# Substitutions in a minibinder against an ester cyclase

Target, an ester cyclase from Gammaproteobacteria: MSENSTLDTNKALVRRNFEAIWSQGNLAVADEILAPDYVGHIATLPDAVHGTEAFKQLIAMYHCSFPDTRFEIQDQIAEGNKIATRWIAYGTHRGEFMGIAPSGETMSVTGMSFHRIENGRILESWDDWDALSMLQGMTEDVFQSLSMRI

Starting binder: PVREIIELFSSYLPEDEQEEYLKAYDDYDEAHENGDISEEEYREALAELLKDVMLEGYRGFFQ

Here is the predicted structure of the unmutated complex.
Amino acid sequence: MSENSTLDTNKALVRRNFEAIWSQGNLAVADEILAPDYVGHIATLPDAVHGTEAFKQLIAMYHCSFPDTRFEIQDQIAEGNKIATRWIAYGTHRGEFMGIAPSGETMSVTGMSFHRIENGRILESWDDWDALSMLQGMTEDVFQSLSMRI
Amino acid sequence: PVREIIELFSSYLPEDEQEEYLKAYDDYDEAHENGDISEEEYREALAELLKDVMLEGYRGFFQ
């Protein structure tokens, strides 16, 4: 099997993570593609996500609030067992999030992810996105009420 | 609505930290009412306070 074939397989695995799990909320796919001892690092969160069950709970939480979530991969680079992905996520705030009543706002957030593959499964991930822009989008009416004149 | 949003996000933090955020808001509001800060200074101060408490509350929510 060629090195390019392995890189393509690893890219496809990460793409499936974004398309099936993050976008569609298909949590069963997490059992297929994540390692049992998976660890996820989200830069804005205080603690790492340990294991597939905690990962599924995180995905389910976001999908309750943004049921139409869709990730569009903008670029991917792979070397060895590591994949870097640049993406945009779209969603509409239709469910309560952190006590914030659904605003109905359609939003987008840019982000970057880095994945480490072992034995054909995602073992570790690093995700960073513009959390402040997301939170501002959910509270846009409050920010507009400040009547900025700059 | 600004105070309500600050109260909501800071509710995910320890009680003493929430009290500090609400006091900061009340102090800015009073300073503005008293003419001690301009309208522009007031709006910028509130925007920065909102951004700070939203990120800290977001982190607290996931603890």

Every structure and every effect on binding described here comes from computation, not experiment.

## I5→F + L8→D

When you put I5→F + L8→D into the binder, predicted affinity falls. In the starting design, these helix 1 residues rest against target V142 and G99, respectively. The variant cannot be placed reliably, so its contacts are unknown. A bulkier ring or a charge near nonpolar surface could be responsible. The starting design remains the baseline.

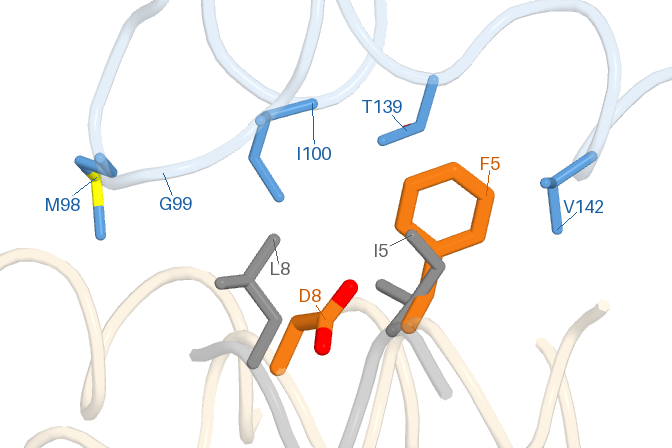
I5→F + L8→D by target G99 and V142, with old side chains gray, new ones orange and target residues blue. Throughout, dashed lines are the polar contacts of just the one model drawn; a bond that most other predictions lack is treated as absent in the text.

## L46→F + L55→R

With L46→F + L55→R, predicted affinity is sharply down. Both original leucines lie in helix 3 and meet target leucines: binder L46 touches L146, and binder L55 touches L132. No dependable pose emerges, but a rigid ring and a charged side chain may be poor replacements in these greasy contacts. Neither is kept.

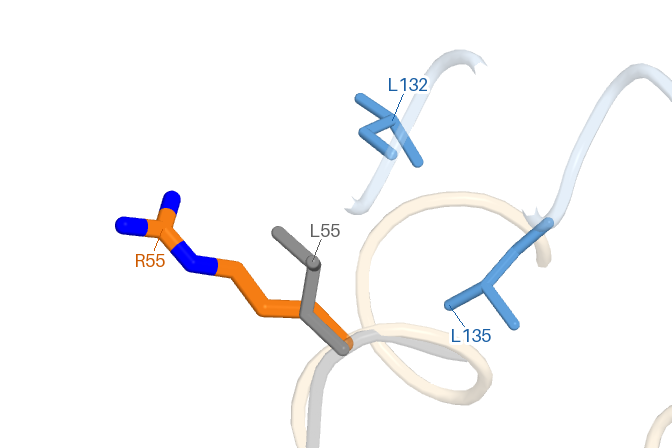
L55→R near target L132 and L135, with the variant overlaid on the earlier pose.

## R43→K + F62→Y

For the R43→K + F62→Y variant, computed affinity declines. In baseline helix 3, R43 touches target S147, while F62 lies against target L45, L58 and M61. Lysine preserves the charge, whereas tyrosine brings a hydroxyl to a hydrophobic patch. That could be costly, though the uncertain pose leaves the cause open. The baseline stands.

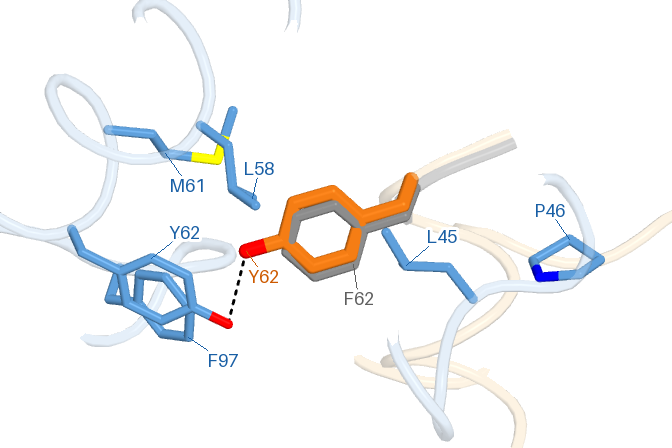
F62→Y among target L45, L58, M61 and Y62.

## R43→S + G57→W

Against the baseline, R43→S + G57→W is predicted to bind much more weakly. Serine shortens the side chain that reaches target S147. Binder G57, also in helix 3, only grazes target M98, and tryptophan may not fit where there was no side chain. The model cannot settle on a placement, and both substitutions are dropped.

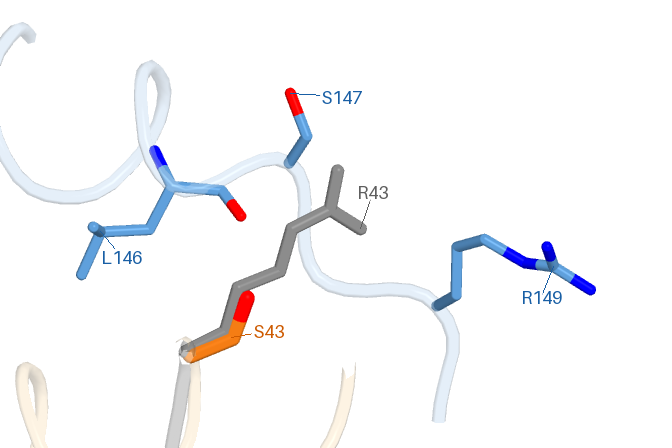
R43→S near target L146, S147 and R149, superimposed on the earlier pose.

## I5→L + R43→Y + M54→A

The I5→L + R43→Y + M54→A variant looks like a better binder in the prediction. Binder L5 keeps target V142 and adds T139. Binder Y43 trades target S147 for L146 and R149, plausibly because a ring offers a broad face to their carbon chains. Binder A54 retains target L135 but gives up F143.

Elsewhere, binder Y12 gains a hydrogen bond to the target's G99 backbone, binder A47 meets target L146, and binder F9 loses target L135. The three substitutions share the credit and form the new baseline.

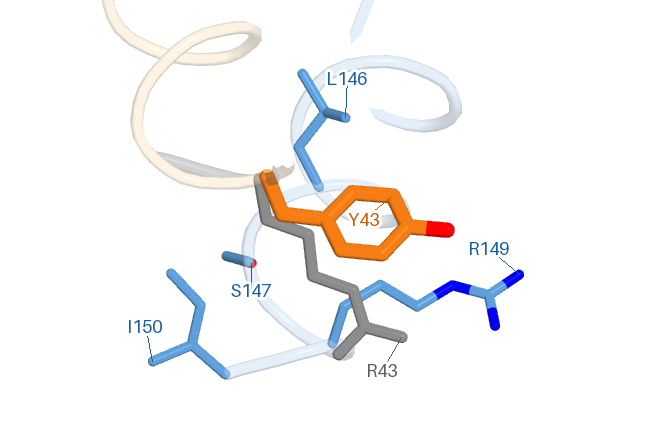
R43→Y beside target L146, S147, R149 and I150.

## Y43→L + R59→V

Putting Y43→L + R59→V into the binder makes predicted affinity fall steeply. Leucine removes the ring lying against target L146 and R149. Binder R59 only brushes target T44 and P46, but valine's branching near the backbone may destabilize helix 3. Without a trustworthy pose, either explanation is tentative. The baseline is unchanged.

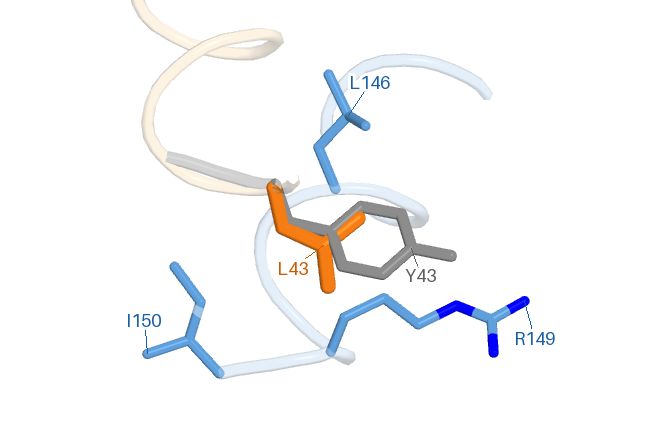
Y43→L near target L146, R149 and I150, overlaid on the earlier pose.

## E44→P + L46→A + K51→Q

With E44→P + L46→A + K51→Q, expected affinity is far down. In the baseline, E44 touches target I150, L46 touches target L146, and K51 lies along target L132 and F143. Proline may disrupt helix 3, while the other substitutions shorten contacting side chains. The variant has no reliable placement, and all three are discarded.

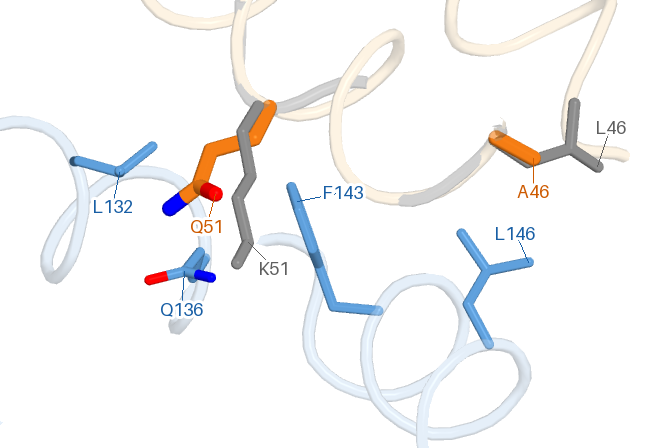
K51→Q + L46→A near target L132, F143 and L146, superimposed on the earlier pose.

## E40→F + E44→N

For E40→F + E44→N, modelled affinity declines. Early in baseline helix 3, E40 skims target I150 and E44 rests against it. Neither replacement holds a consistent contact, and binder L8 loses its contact with target I100. A large hydrophobic ring seems to offer little unless it reaches a partner. The pair is not kept.

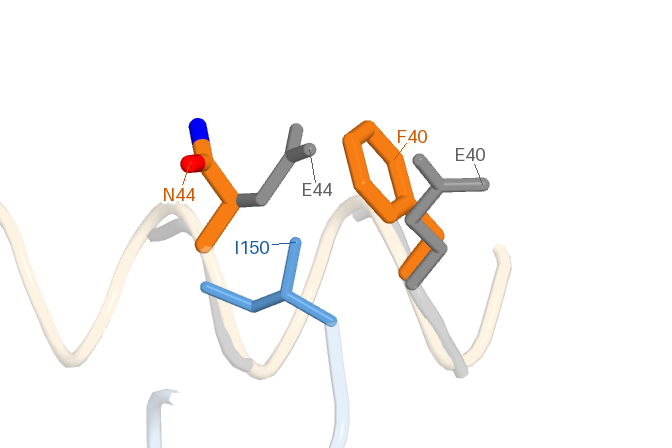
E40→F + E44→N near target I150.

## E44→K + L50→F

Compared with the baseline, E44→K + L50→F is predicted to bind more weakly. Binder K44 only grazes target I150. In helix 3, L50 touches target F143, and its replacement also reaches T139, V142 and L146. Binder F9 gains target T139, but binder Y12 loses its hydrogen bond to target G99 and binder A47 loses target L146. The larger ring may shift neighboring contacts, so more local packing need not help. The baseline stays.

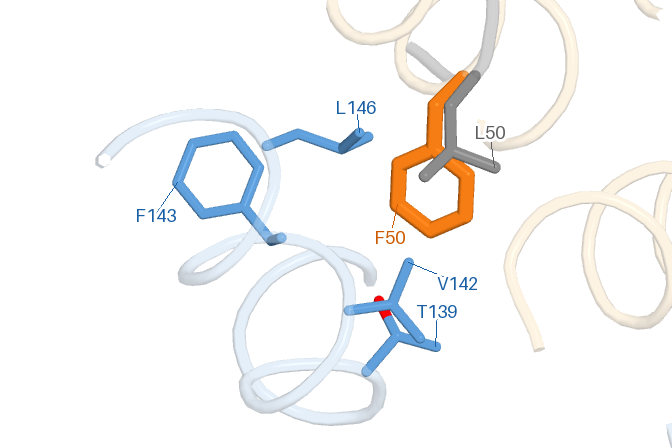
L50→F among target T139, V142, F143 and L146.

## L8→T

The L8→T variant is predicted to be a better binder than the baseline. Binder L8 touches G99 and I100 in a target loop, while threonine keeps only G99. A smaller, partly polar side chain may suit the loop's exposed backbone, although the contacts alone do not explain the gain. T8 is carried forward.

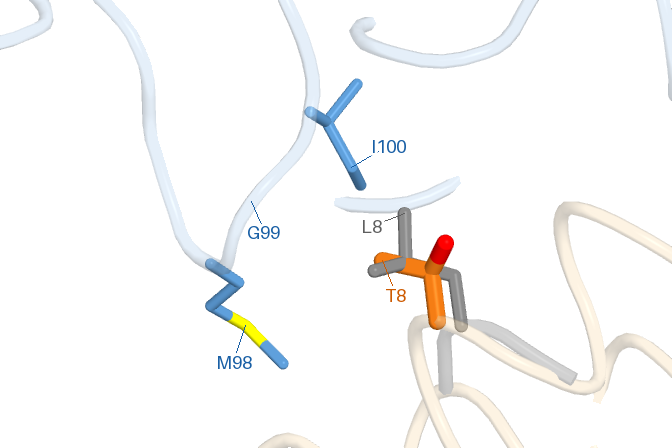
L8→T beside target M98, G99 and I100.

## E40→V + A47→T

When you introduce E40→V + A47→T, predicted affinity rises. Binder E40, which touches target M148 in the current baseline, gives way to a valine against target I150, and binder E44 regains contact with I150. Binder A47 rests on target L146, whereas threonine lightly brushes F143, L146 and I150. Compact side chains may suit this hydrophobic end of the target, but their contributions cannot be separated. Both enter the baseline.

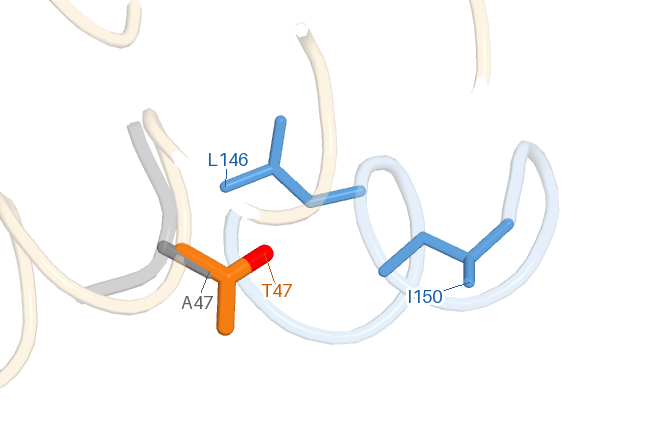
A47→T near target L146 and I150.

## Y58→A

With Y58→A, computed affinity is down by a wide margin. From helix 3, Y58 nestles among target T44, F97, M98, A131, M134 and L135 and hydrogen-bonds to target Y62. Alanine keeps only M98. Binder L5 also loses target I100, and binder F61 loses target F97.

New contacts elsewhere, including a salt bridge from binder E39 to target R149, do not compensate. Because this substitution stands alone, it is good evidence that the tyrosine anchors the modelled interface. Y58 stays.

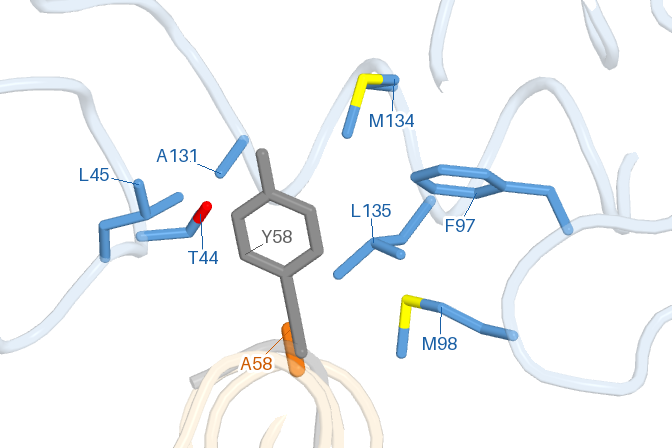
Y58→A among target T44, F97, M98, A131, M134 and L135.

## R59→K + F62→L

For R59→K + F62→L, predicted affinity improves. Binder K59 settles against target T44, which arginine only skimmed. Binder L62 preserves the phenylalanine's contacts with target L45 and M61, and binder F61 now reaches target M61 too. Slimmer side chains may let the end of helix 3 sit more snugly. The pair becomes part of the baseline.

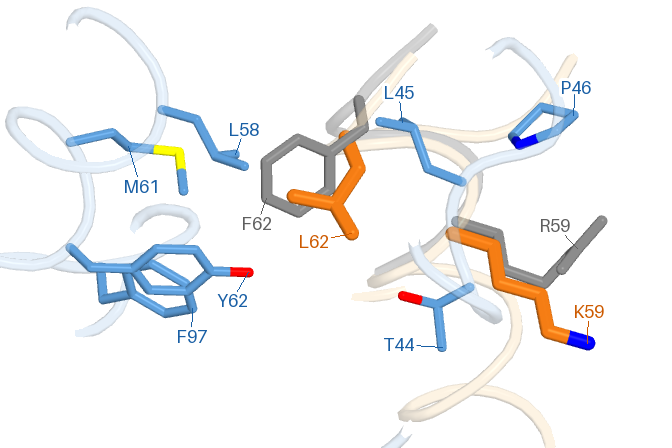
F62→L + R59→K near target T44, L45 and M61.

## E44→D + Y58→M + L62→M

Set against the baseline, E44→D + Y58→M + L62→M is expected to bind far more weakly. Binder D44 has no lasting hold on target I150. Binder M58 retains much of the tyrosine's packing but loses target A131 and the hydrogen bond to target Y62. Binder M62 keeps target L45 and M61 and adds Y62.

Binder Y43 also loses a hydrogen bond to target R149, and binder L5 loses target I100, despite new packing by binder T8 and L55. The result suggests that hydrophobicity alone is insufficient at position 58, though it does not isolate that substitution. None is kept.

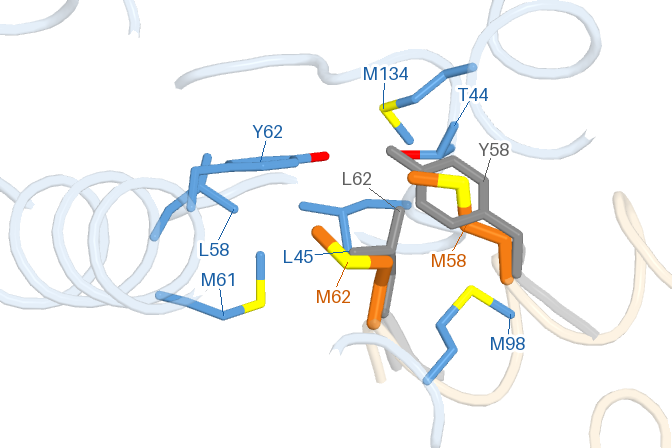
Y58→M + L62→M near target L45, M61, Y62 and M98.

## L5→Y + Y58→F

The L5→Y + Y58→F variant looks like a much worse binder in the model. Tyrosine adds bulk where binder L5 fits against target I100, T139 and V142. Phenylalanine keeps the ring at position 58 but lacks the hydroxyl that bonds to target Y62. The pose is too uncertain to show which matters, and the baseline holds.

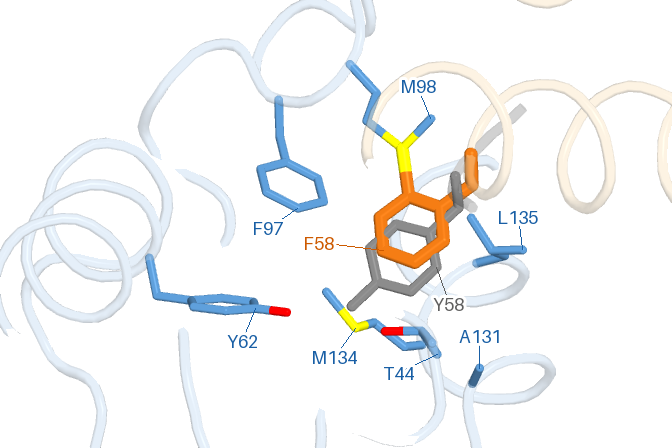
Y58→F near target Y62, F97, M98 and M134.

## L62→A

Putting L62→A into the binder lowers predicted affinity. Alanine still touches target L45 but no longer reaches target M61, and binder L5 loses target I100. Leucine's success alongside K59 therefore does not mean that smaller is always better: this patch appears to need some hydrophobic reach. L62 is retained.

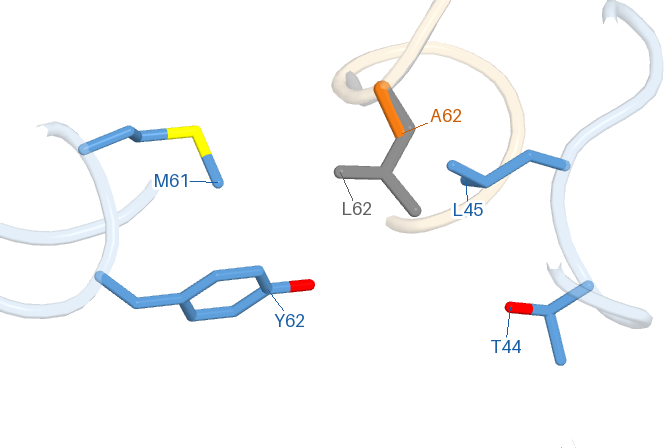
L62→A beside target L45 and M61.

## T8→A + A54→L + L55→M

With T8→A + A54→L + L55→M, modelled affinity is down. Binder A8 gives up target G99 and only grazes I100. Binder L54 adds target Q136 and F143 to L135, while binder M55 rests on target A131 and L132, replacing leucine's glancing contacts. However, binder L5 loses target I100 and binder L62 loses target M61. Extra bulk in mid-helix may disturb packing farther away. The baseline remains.

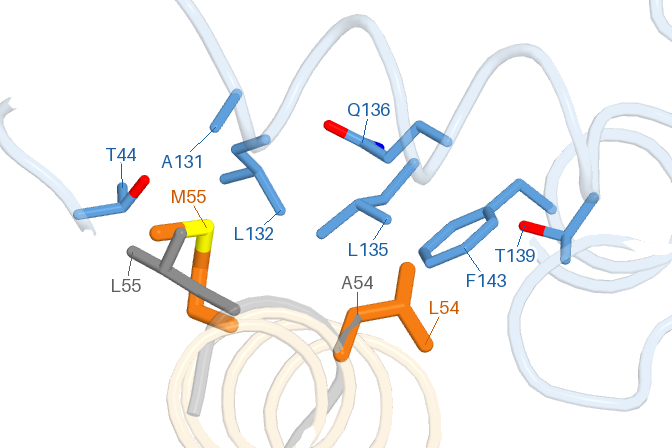
A54→L + L55→M near target A131, L132, L135, Q136 and F143.

## F9→I + K51→L

For F9→I + K51→L, predicted affinity declines greatly. Isoleucine removes the helix 1 ring that covers target M98 and I100. Leucine replaces a lysine whose long carbon chain can lie along target L132 and F143 while its charge stays in water. Lost reach at either site is plausible, but no credible pose confirms it. Both are dropped.

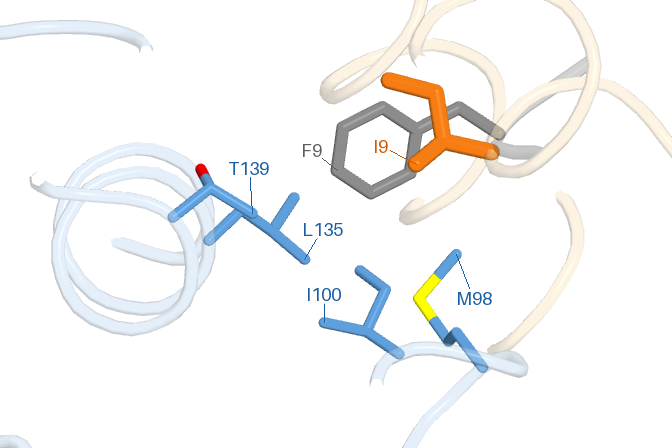
F9→I near target M98 and I100, overlaid on the earlier pose.

## The final design

The best design carries I5→L + L8→T + E40→V + R43→Y + A47→T + M54→A + R59→K + F62→L. It is predicted to bind far better than the starting design, with a confidently modelled interface.

Final binder: PVRELIETFSSYLPEDEQEEYLKAYDDYDEAHENGDISEVEYYEALTELLKDVALEGYKGFLQ

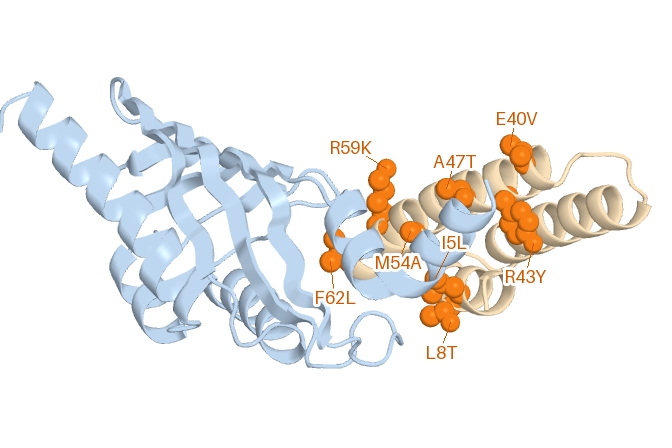
The final complex, with the target pale blue, the binder pale orange and substituted side chains as orange spheres.

## What the target wants from a binder

The predictions favor a largely hydrophobic interface anchored by binder Y58, with its ring among target F97, M98, M134 and L135 and its hydroxyl bonded to target Y62. Nearby, a medium hydrophobic side chain such as binder L62 suits target L45 and M61. Single substitutions support both choices, as they do threonine over leucine at binder position 8, beside target G99.

Other preferences are less certain because they come from combined substitutions or from contacts alone. In binder helix 1, the favored arrangement has leucine at 5 against target I100, T139 and V142, phenylalanine at 9 over target M98 and I100, and tyrosine at 12 bonding to that loop's backbone. In helix 3, it has tyrosine at 43 against target L146 and R149, leucines at 46 and 50 on target L146 and F143, and compact residues at 40, 47 and 54. Binder E44, K51 and K59 show that long charged side chains can supply packing too.

The predictions argue most directly against trimming binder positions 58 or 62 to alanine. They also caution against rings at 5, 46, 50 or 57, proline within helix 3, and new charges at 8 or 55. Added bulk deserves particular care, since designs that gain contacts locally can lose others across the interface.